# Fitting a nanobody to a short-chain dehydrogenase

The nanobody covers a surface where helices lie beside strands on its target, a short-chain dehydrogenase from Alcanivoracaceae. The patch has a largely hydrophobic middle and charged edges, most of them acidic. All structures and binding effects described here are computed predictions, not laboratory measurements.

Target sequence: MKSLKGKVMVVVDGTSDVGVQMVRALAAEGAAVVVGYAECRVSAETLVDEIIHAGGQAVALRADARQRDDMTTLFSVVREIFGRLDVLVQRAGRSGQRMLVRMSPDARRQHVNALLGVIREALVRTSGLLTVVPTPGAAAAAWVPDHATQPLPAGVLARAVLPAPQALQ

Starting nanobody: QVQLQESGGGLVQAGGSLRLSCAGSGRTSSPNMMAWFRQAPGKEREFVSSIRTSDGRTVYRDSVKGRFTIARDNAANAVYLQMNSLKPEDTAVYYCAAFSQNRFRFYWGQGTQVTVSS

In silico complex, binder last:
Amino acid sequence: MKSLKGKVMVVVDGTSDVGVQMVRALAAEGAAVVVGYAECRVSAETLVDEIIHAGGQAVALRADARQRDDMTTLFSVVREIFGRLDVLVQRAGRSGQRMLVRMSPDARRQHVNALLGVIREALVRTSGLLTVVPTPGAAAAAWVPDHATQPLPAGVLARAVLPAPQALQ
Amino acid sequence: QVQLQESGGGLVQAGGSLRLSCAGSGRTSSPNMMAWFRQAPGKEREFVSSIRTSDGRTVYRDSVKGRFTIARDNAANAVYLQMNSLKPEDTAVYYCAAFSQNRFRFYWGQGTQVTVSS
Repeated sequence: MKSLKGKVMVVVDGTSDVGVQMVRALAAEGAAVVVGYAECRVSAETLVDEIIHAGGQAVALRADARQRDDMTTLFSVVREIFGRLDVLVQRAGRSGQRMLVRMSPDARRQHVNALLGVIREALVRTSGLLTVVPTPGAAAAAWVPDHATQPLPAGVLARAVLPAPQALQ
Repeated sequence: QVQLQESGGGLVQAGGSLRLSCAGSGRTSSPNMMAWFRQAPGKEREFVSSIRTSDGRTVYRDSVKGRFTIARDNAANAVYLQMNSLKPEDTAVYYCAAFSQNRFRFYWGQGTQVTVSS
């Protein structure tokens, strides 16, 4: 059965190469997926149409991850549409993005599957918002974001790791 | 199926006011949320405000808080956007939108032009 049925996911950089694969994989597992994008509306809407045609649930919402007003608005709208938000897949930092672009198709597929495994395991044990950074080489690690997104609710699996690599520059 | 018709756009001087209206038609329309978006020339369409149909809870983009008010008229099956203290930066095509959880998608109107001159 679909392991993520009834869950709501936001993929902030949903039109990036890894973002598209995450959106597809999450939707295939039964999640309702919000495809975030800053500039690529047609690509985001095309991906949504693909998912809906396959019997899944998705919606595209514009938000520039660098603009706090956009992100605050996005979270508010998602909660208005669905009444919940379970997982936020954040944008990888600059070095993480470079690593993701260089992955072979098989490595990328394995990375996405590992991220899904982390998400599934965390959601079994938590009832709050899980934040995930899709950083290569640490597929089992979950990143807890700073105050800009949301305080950690009780029961969120917090894997205390350093912020995404760009935060240590 | 769901048809949205905006009205009330036009030309107004800075500091002025406009009231946009959006009427929905459609025999099976039952949206979960009504919203206004806008698109300025050369920019992407952006969220402005929404109202949840079940309880009237509202969301506003920070740049319009205190100046814009969204309201729903259940009797008229309409949604309104009262725009006060308008600025040239508010110049855009304003789109009415409805989200249907049954269809899991947004439905859009054709848009109405708002032009704010200095």

Residues are numbered sequentially along each chain, not by an antibody scheme. At the start, binder M33, F47, F99, F104 and F106 cover the hydrophobic middle. Binder R52 and R57 form salt bridges with target E80, while the binder's framework pairs R45 with target E45 and R61 with target D69 and D70. Each round mutates the reference, the best design so far, and is compared with it.

## CDR2 and the acidic edge

Problem: What happens in round 1, when CDR2 receives R57L and V59T?

Solution: The modelled interface deteriorates. Binder R57 has a salt bridge with target E80, which leucine only grazes. Binder V59 rests against target S76 and E80, whereas threonine hydrogen-bonds to E80. Binder S50 also gains a hydrogen bond to that glutamate, but binder R52 loses its salt bridge. Neutral hydrogen bonds apparently fail to repay the lost charge pairing and packing here.

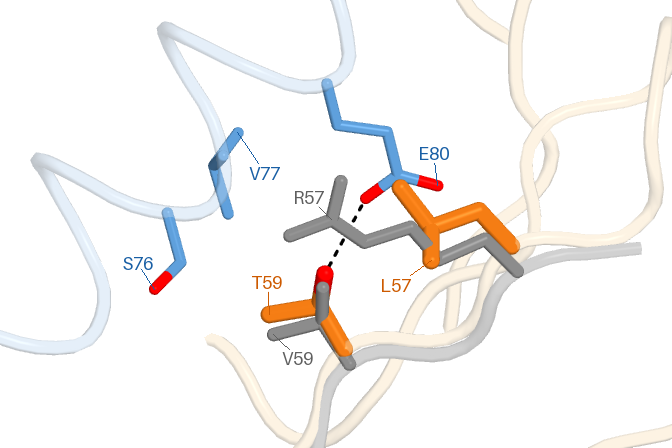
R57L and V59T, with old side chains in gray, new ones in orange, and target S76, V77 and E80 in blue. Dashes in these pictures mark polar contacts in a single prediction; the text counts only contacts that most of the models share.

Problem: How do R57K and V59R, at the same positions, fare in round 2?

Solution: The modelled interface deteriorates sharply. The variant cannot be placed reliably, so the fate of the contacts with target S76 and E80 is unknown. Lysine keeps the positive charge, while a long arginine in place of valine may crowd an already basic loop, but the two effects are not separated.

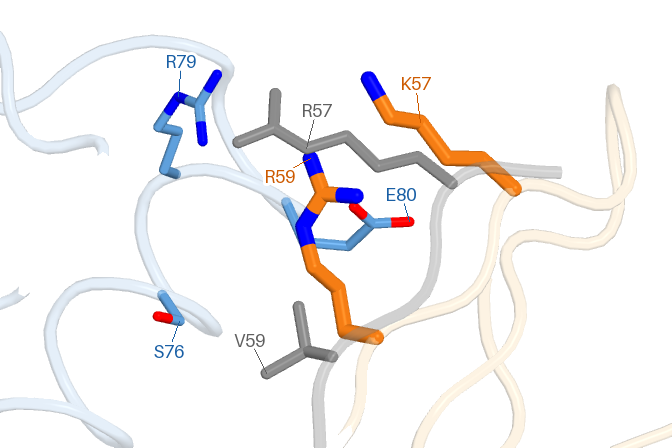
R57K and V59R beside target S76, R79 and E80.

## CDR3 and the hydrophobic middle

Problem: What follows from pairing V59N in CDR2 with F104V in CDR3 in round 3?

Solution: A large deterioration of the modelled interface follows, with no dependable binding geometry. In the reference, binder V59 touches target S76 and E80, and binder F104 lies against target Q57, A58 and F82. Both mutations remove hydrophobic surface, and either could be responsible.

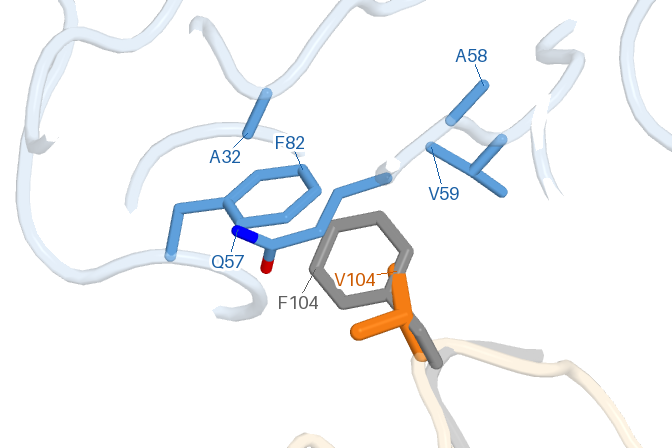
F104V with target A32, Q57, A58, V59 and F82.

Problem: Round 4 adds a hydroxyl group to CDR3 through F99Y. What is the effect?

Solution: The modelled interface deteriorates severely. Binder F99 sits against target I81, but the tyrosine variant has no trustworthy placement. A buried hydroxyl needs a hydrogen-bond partner, which this nonpolar neighbourhood may not supply.

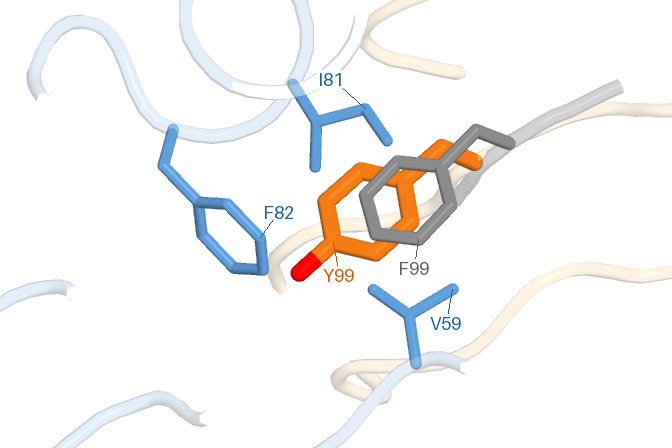
F99Y near target V59, I81 and F82.

Problem: What do M33V in CDR1 and F104T in CDR3 do in round 5?

Solution: Together they make the modelled interface deteriorate greatly, leaving the new contacts uncertain. Valine has less reach than the methionine that touches target I81. Threonine lacks the broad ring that covers target Q57, A58 and F82. Lost packing at either site is a plausible cause.

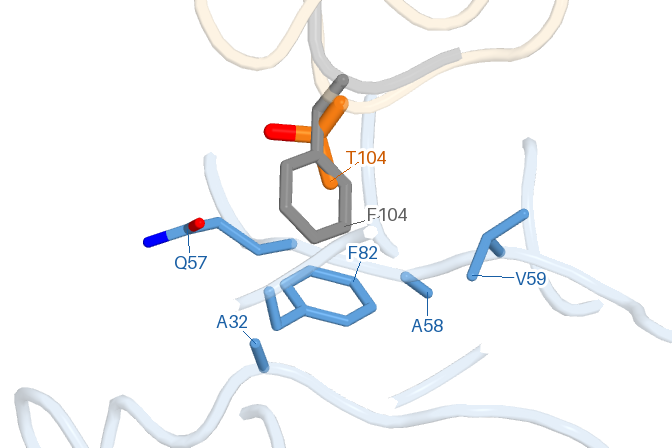
F104T with target A32, Q57, A58, V59 and F82.

Problem: How does CDR3 respond to F99I in round 6?

Solution: The modelled interface deteriorates, though less than with tyrosine. The predicted arrangement is too uncertain to show whether the contact with target I81 survives. Isoleucine is nonpolar but branched, which suggests that the flat shape of phenylalanine matters as well as its hydrophobicity.

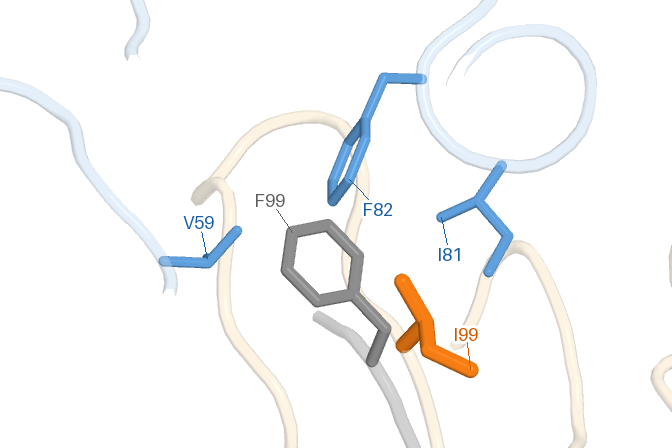
F99I near target V59, I81 and F82.

Problem: Round 7 combines R57K in CDR2 with F104E in CDR3. What results?

Solution: The modelled interface deteriorates steeply, and the starting design remains the reference. No reliable arrangement emerges. Lysine could in principle keep the salt bridge with target E80, whereas glutamate puts a charge where a ring meets target A58 and F82. Chemistry makes F104E the likelier cause, though it is not tested alone.

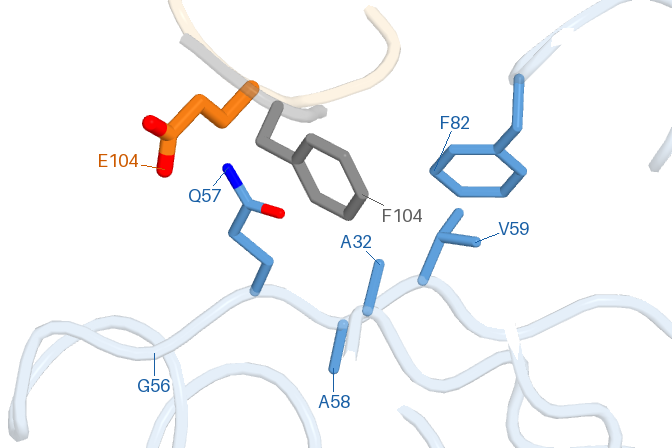
F104E, with the variant laid onto the earlier design's pose, near target A32, Q57, A58, V59 and F82.

## In and around the CDR contacts

Problem: What comes of T53L, in CDR2, in round 8?

Solution: The modelled interface improves, and T53L joins the reference. Neither threonine nor leucine makes a steady contact with the target. Elsewhere, binder F37 in the framework now meets target L61, and binder F104 reaches target V59. The effect may be indirect, since contacts at the mutated position do not explain it.

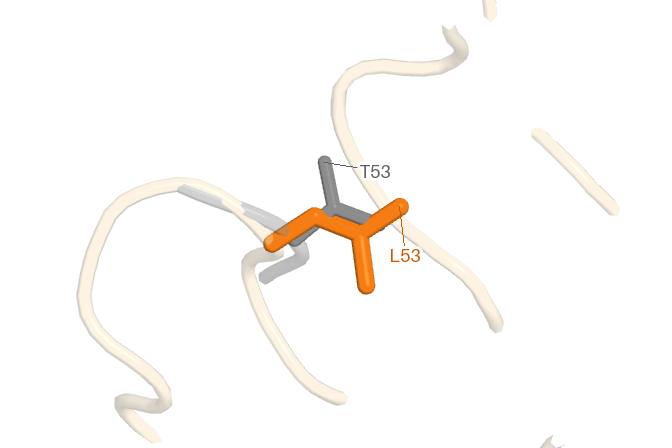
T53L, with no target residue close enough to be drawn.

Problem: How do the CDR3 mutations F99W and F106Y perform in round 9?

Solution: With this pair, the modelled interface deteriorates. Binder position 99 shifts from target I81 and F82 to target V59 and I81. Binder position 106 leaves target V59 and L61 and only brushes V77 and I81. Binder S63 gains a backbone hydrogen bond to target D69, but binder F37, R45 and F104 lose their links to target L61, E45 and A32, respectively. The larger rings may unsettle the wider fit.

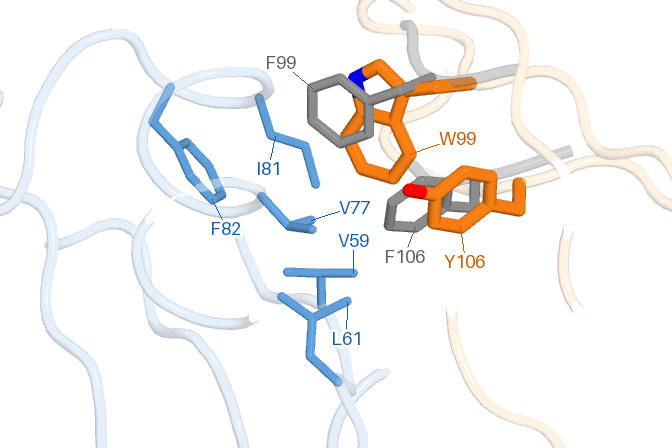
F99W and F106Y among target V59, L61, V77, I81 and F82.

Problem: What if neighbouring CDR3 residues take F104Y and R105L, as in round 10?

Solution: The modelled interface deteriorates heavily, and no credible placement is found. In the reference, binder F104 nestles among target A32, Q57, A58, V59 and F82, while binder R105 leans on target I52. A hydroxyl may fit that site poorly, or the arginine may be hard to replace.

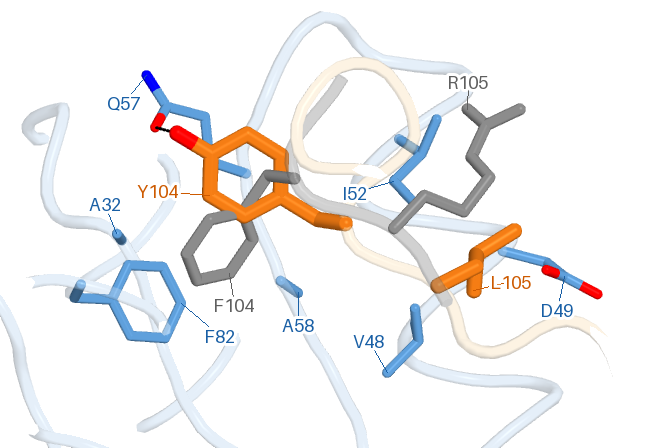
F104Y and R105L with target residues including A32, I52, Q57, A58 and F82.

Problem: Round 11 replaces two CDR2 arginines through R52N and R57H. What changes?

Solution: The modelled interface holds about level, and the reference stays. Both salt bridges with target E80 give way to hydrogen bonds, and histidine still lies against that glutamate. Binder F37 loses target L61, and binder E44 and R45 lose salt bridges with target R41 and E45. Polar partners thus seem able to serve target E80 without a full charge.

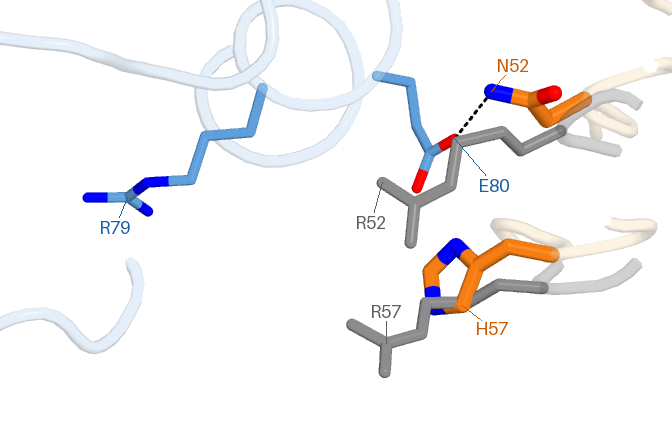
R52N and R57H beside target R79 and E80.

Problem: Where do M33D in CDR1 and R57K in CDR2 lead in round 12?

Solution: The modelled interface improves, so both mutations are carried forward. Aspartate keeps the contact with target I81, and lysine keeps the packing and salt bridge with target E80. Binder Q101 gains a hydrogen bond to the backbone of target F82. Meanwhile, binder D62 loses its backbone hydrogen bond to target D69, and binder F106 leaves target V59 and L61.

These mixed changes do not clearly explain the gain or credit either mutation. They do suggest that the partners of R57K account for the losses in rounds 2 and 7.

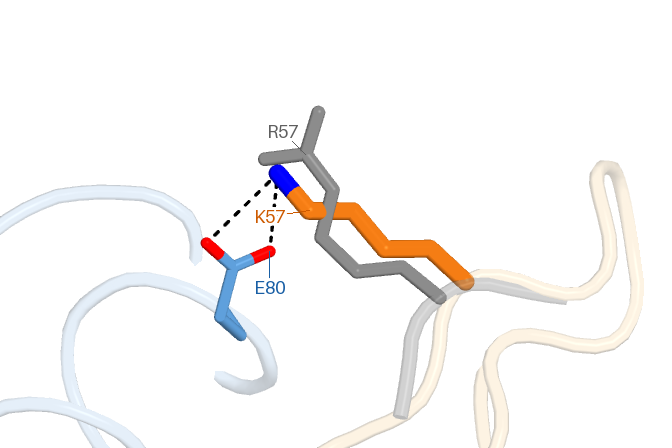
R57K beside target E80.

## CDR3 and its neighbours

Problem: What does R105W do on its own in round 13?

Solution: It causes a severe deterioration of the modelled interface. Binder R105 touches target I52, while the tryptophan variant cannot be positioned with any certainty. Together with round 10, this suggests that a flexible chain with a charged tip suits this CDR3 site better than a hydrophobic replacement.

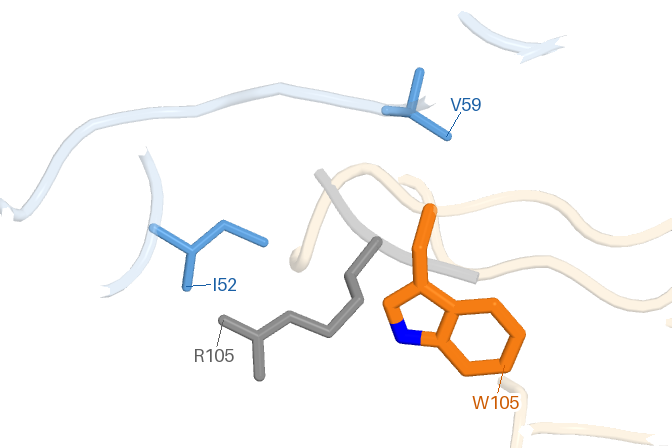
R105W near target I52 and V59.

Problem: How does round 14 turn out, with R52N in CDR2 and F106I in CDR3?

Solution: The modelled interface is essentially unchanged, and neither mutation is kept. Binder position 52 gives up its bonds to target E80, and position 106 moves from target I81 and F82 to V59 and L61. Binder N32 gains a hydrogen bond to the backbone of target I81, while binder Q101 and F104 add packing with target F82 and V8. Binder S50 and F99 lose target I81 and F82, respectively. Gains and losses appear to cancel.

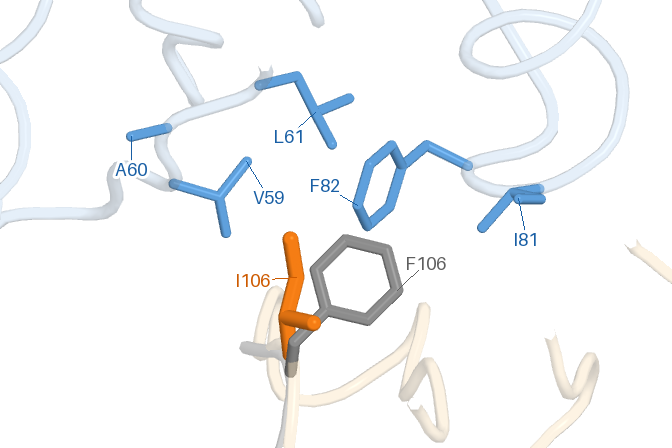
F106I among target V59, A60, L61, I81 and F82.

Problem: What is the effect of N102A and F106M, both in CDR3, in round 15?

Solution: Here the modelled interface deteriorates. Binder position 102 only skims target Q57 before and after. Binder F106 rests on target I81 and F82, whereas methionine makes just a glancing contact with target V59. That lost packing is the likelier cause, although N102A may also alter the loop.

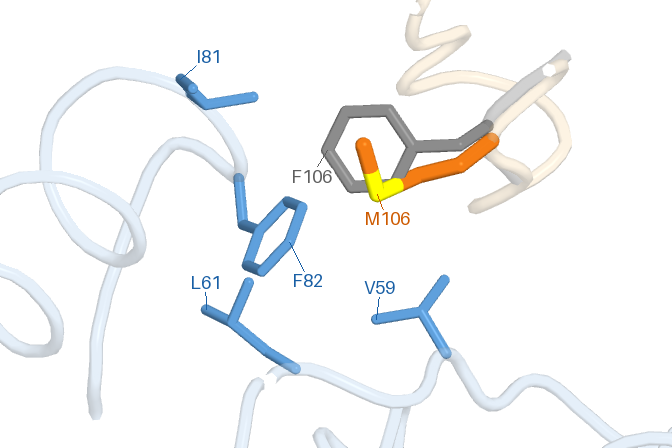
F106M near target V59, L61, I81 and F82.

Problem: Round 16 introduces P31I in CDR1 and S100I in CDR3. What happens?

Solution: The modelled interface improves, and both mutations enter the reference. Neither position touches the target steadily, before or after, so contacts do not explain the gain. Replacing a rigid proline and a small serine with branched side chains might change the shapes the loops prefer.

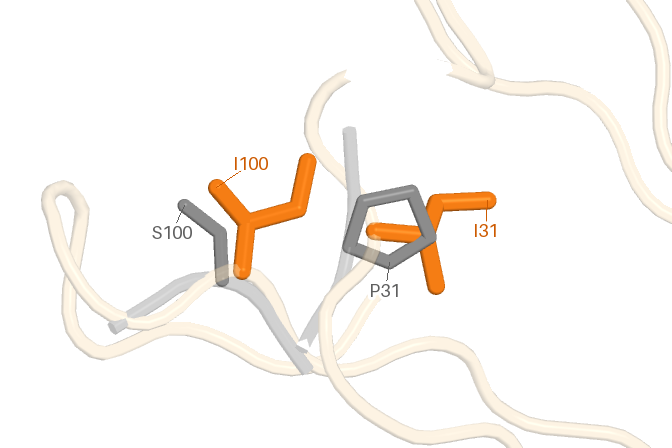
P31I and S100I, with no target residue near enough to be drawn.

## The whole interface

The best design carries P31I, M33D, T53L, R57K and S100I. Its modelled interface is greatly improved over the start and is predicted with confidence.

Final nanobody: QVQLQESGGGLVQAGGSLRLSCAGSGRTSSINDMAWFRQAPGKEREFVSSIRLSDGKTVYRDSVKGRFTIARDNAANAVYLQMNSLKPEDTAVYYCAAFIQNRFRFYWGQGTQVTVSS

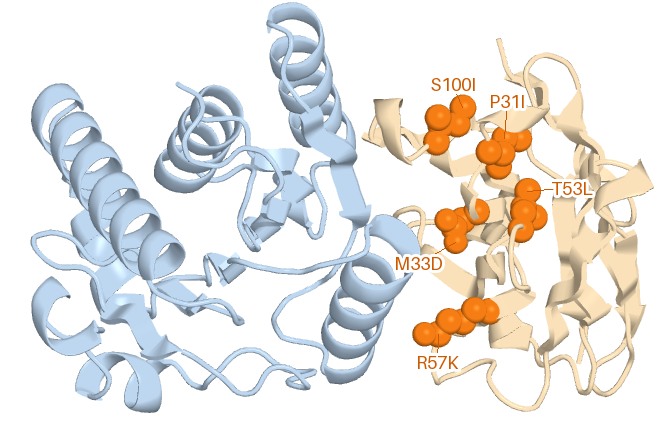
The final complex, with the target in pale blue, the binder in pale orange, and side chains that differ from the start as orange spheres.

The predictions favor phenylalanine at binder position 99, against target I81 and F82, and at position 104, among target A32, Q57, A58, V59 and F82. Every variant that changes either fares worse, although position 104 is only mutated alongside others. Binder position 106 seems to need a well-seated nonpolar group, such as phenylalanine or perhaps isoleucine, and position 105 does best as arginine beside target I52.

At the edge, the models favor a basic or hydrogen-bonding partner for target E80 at binder position 57, with valine kept at 59 and more freedom at 52. The unmutated framework adds aromatic contacts from binder F37 and F47 and salt bridges from binder E44, R45 and R61. Hydrophobic residues at binder positions 31, 53 and 100 accompany predicted gains without steady contact. The predictions argue against adding polar groups to the central CDR3 rings, shrinking binder F99 or F104, and making binder R105 hydrophobic.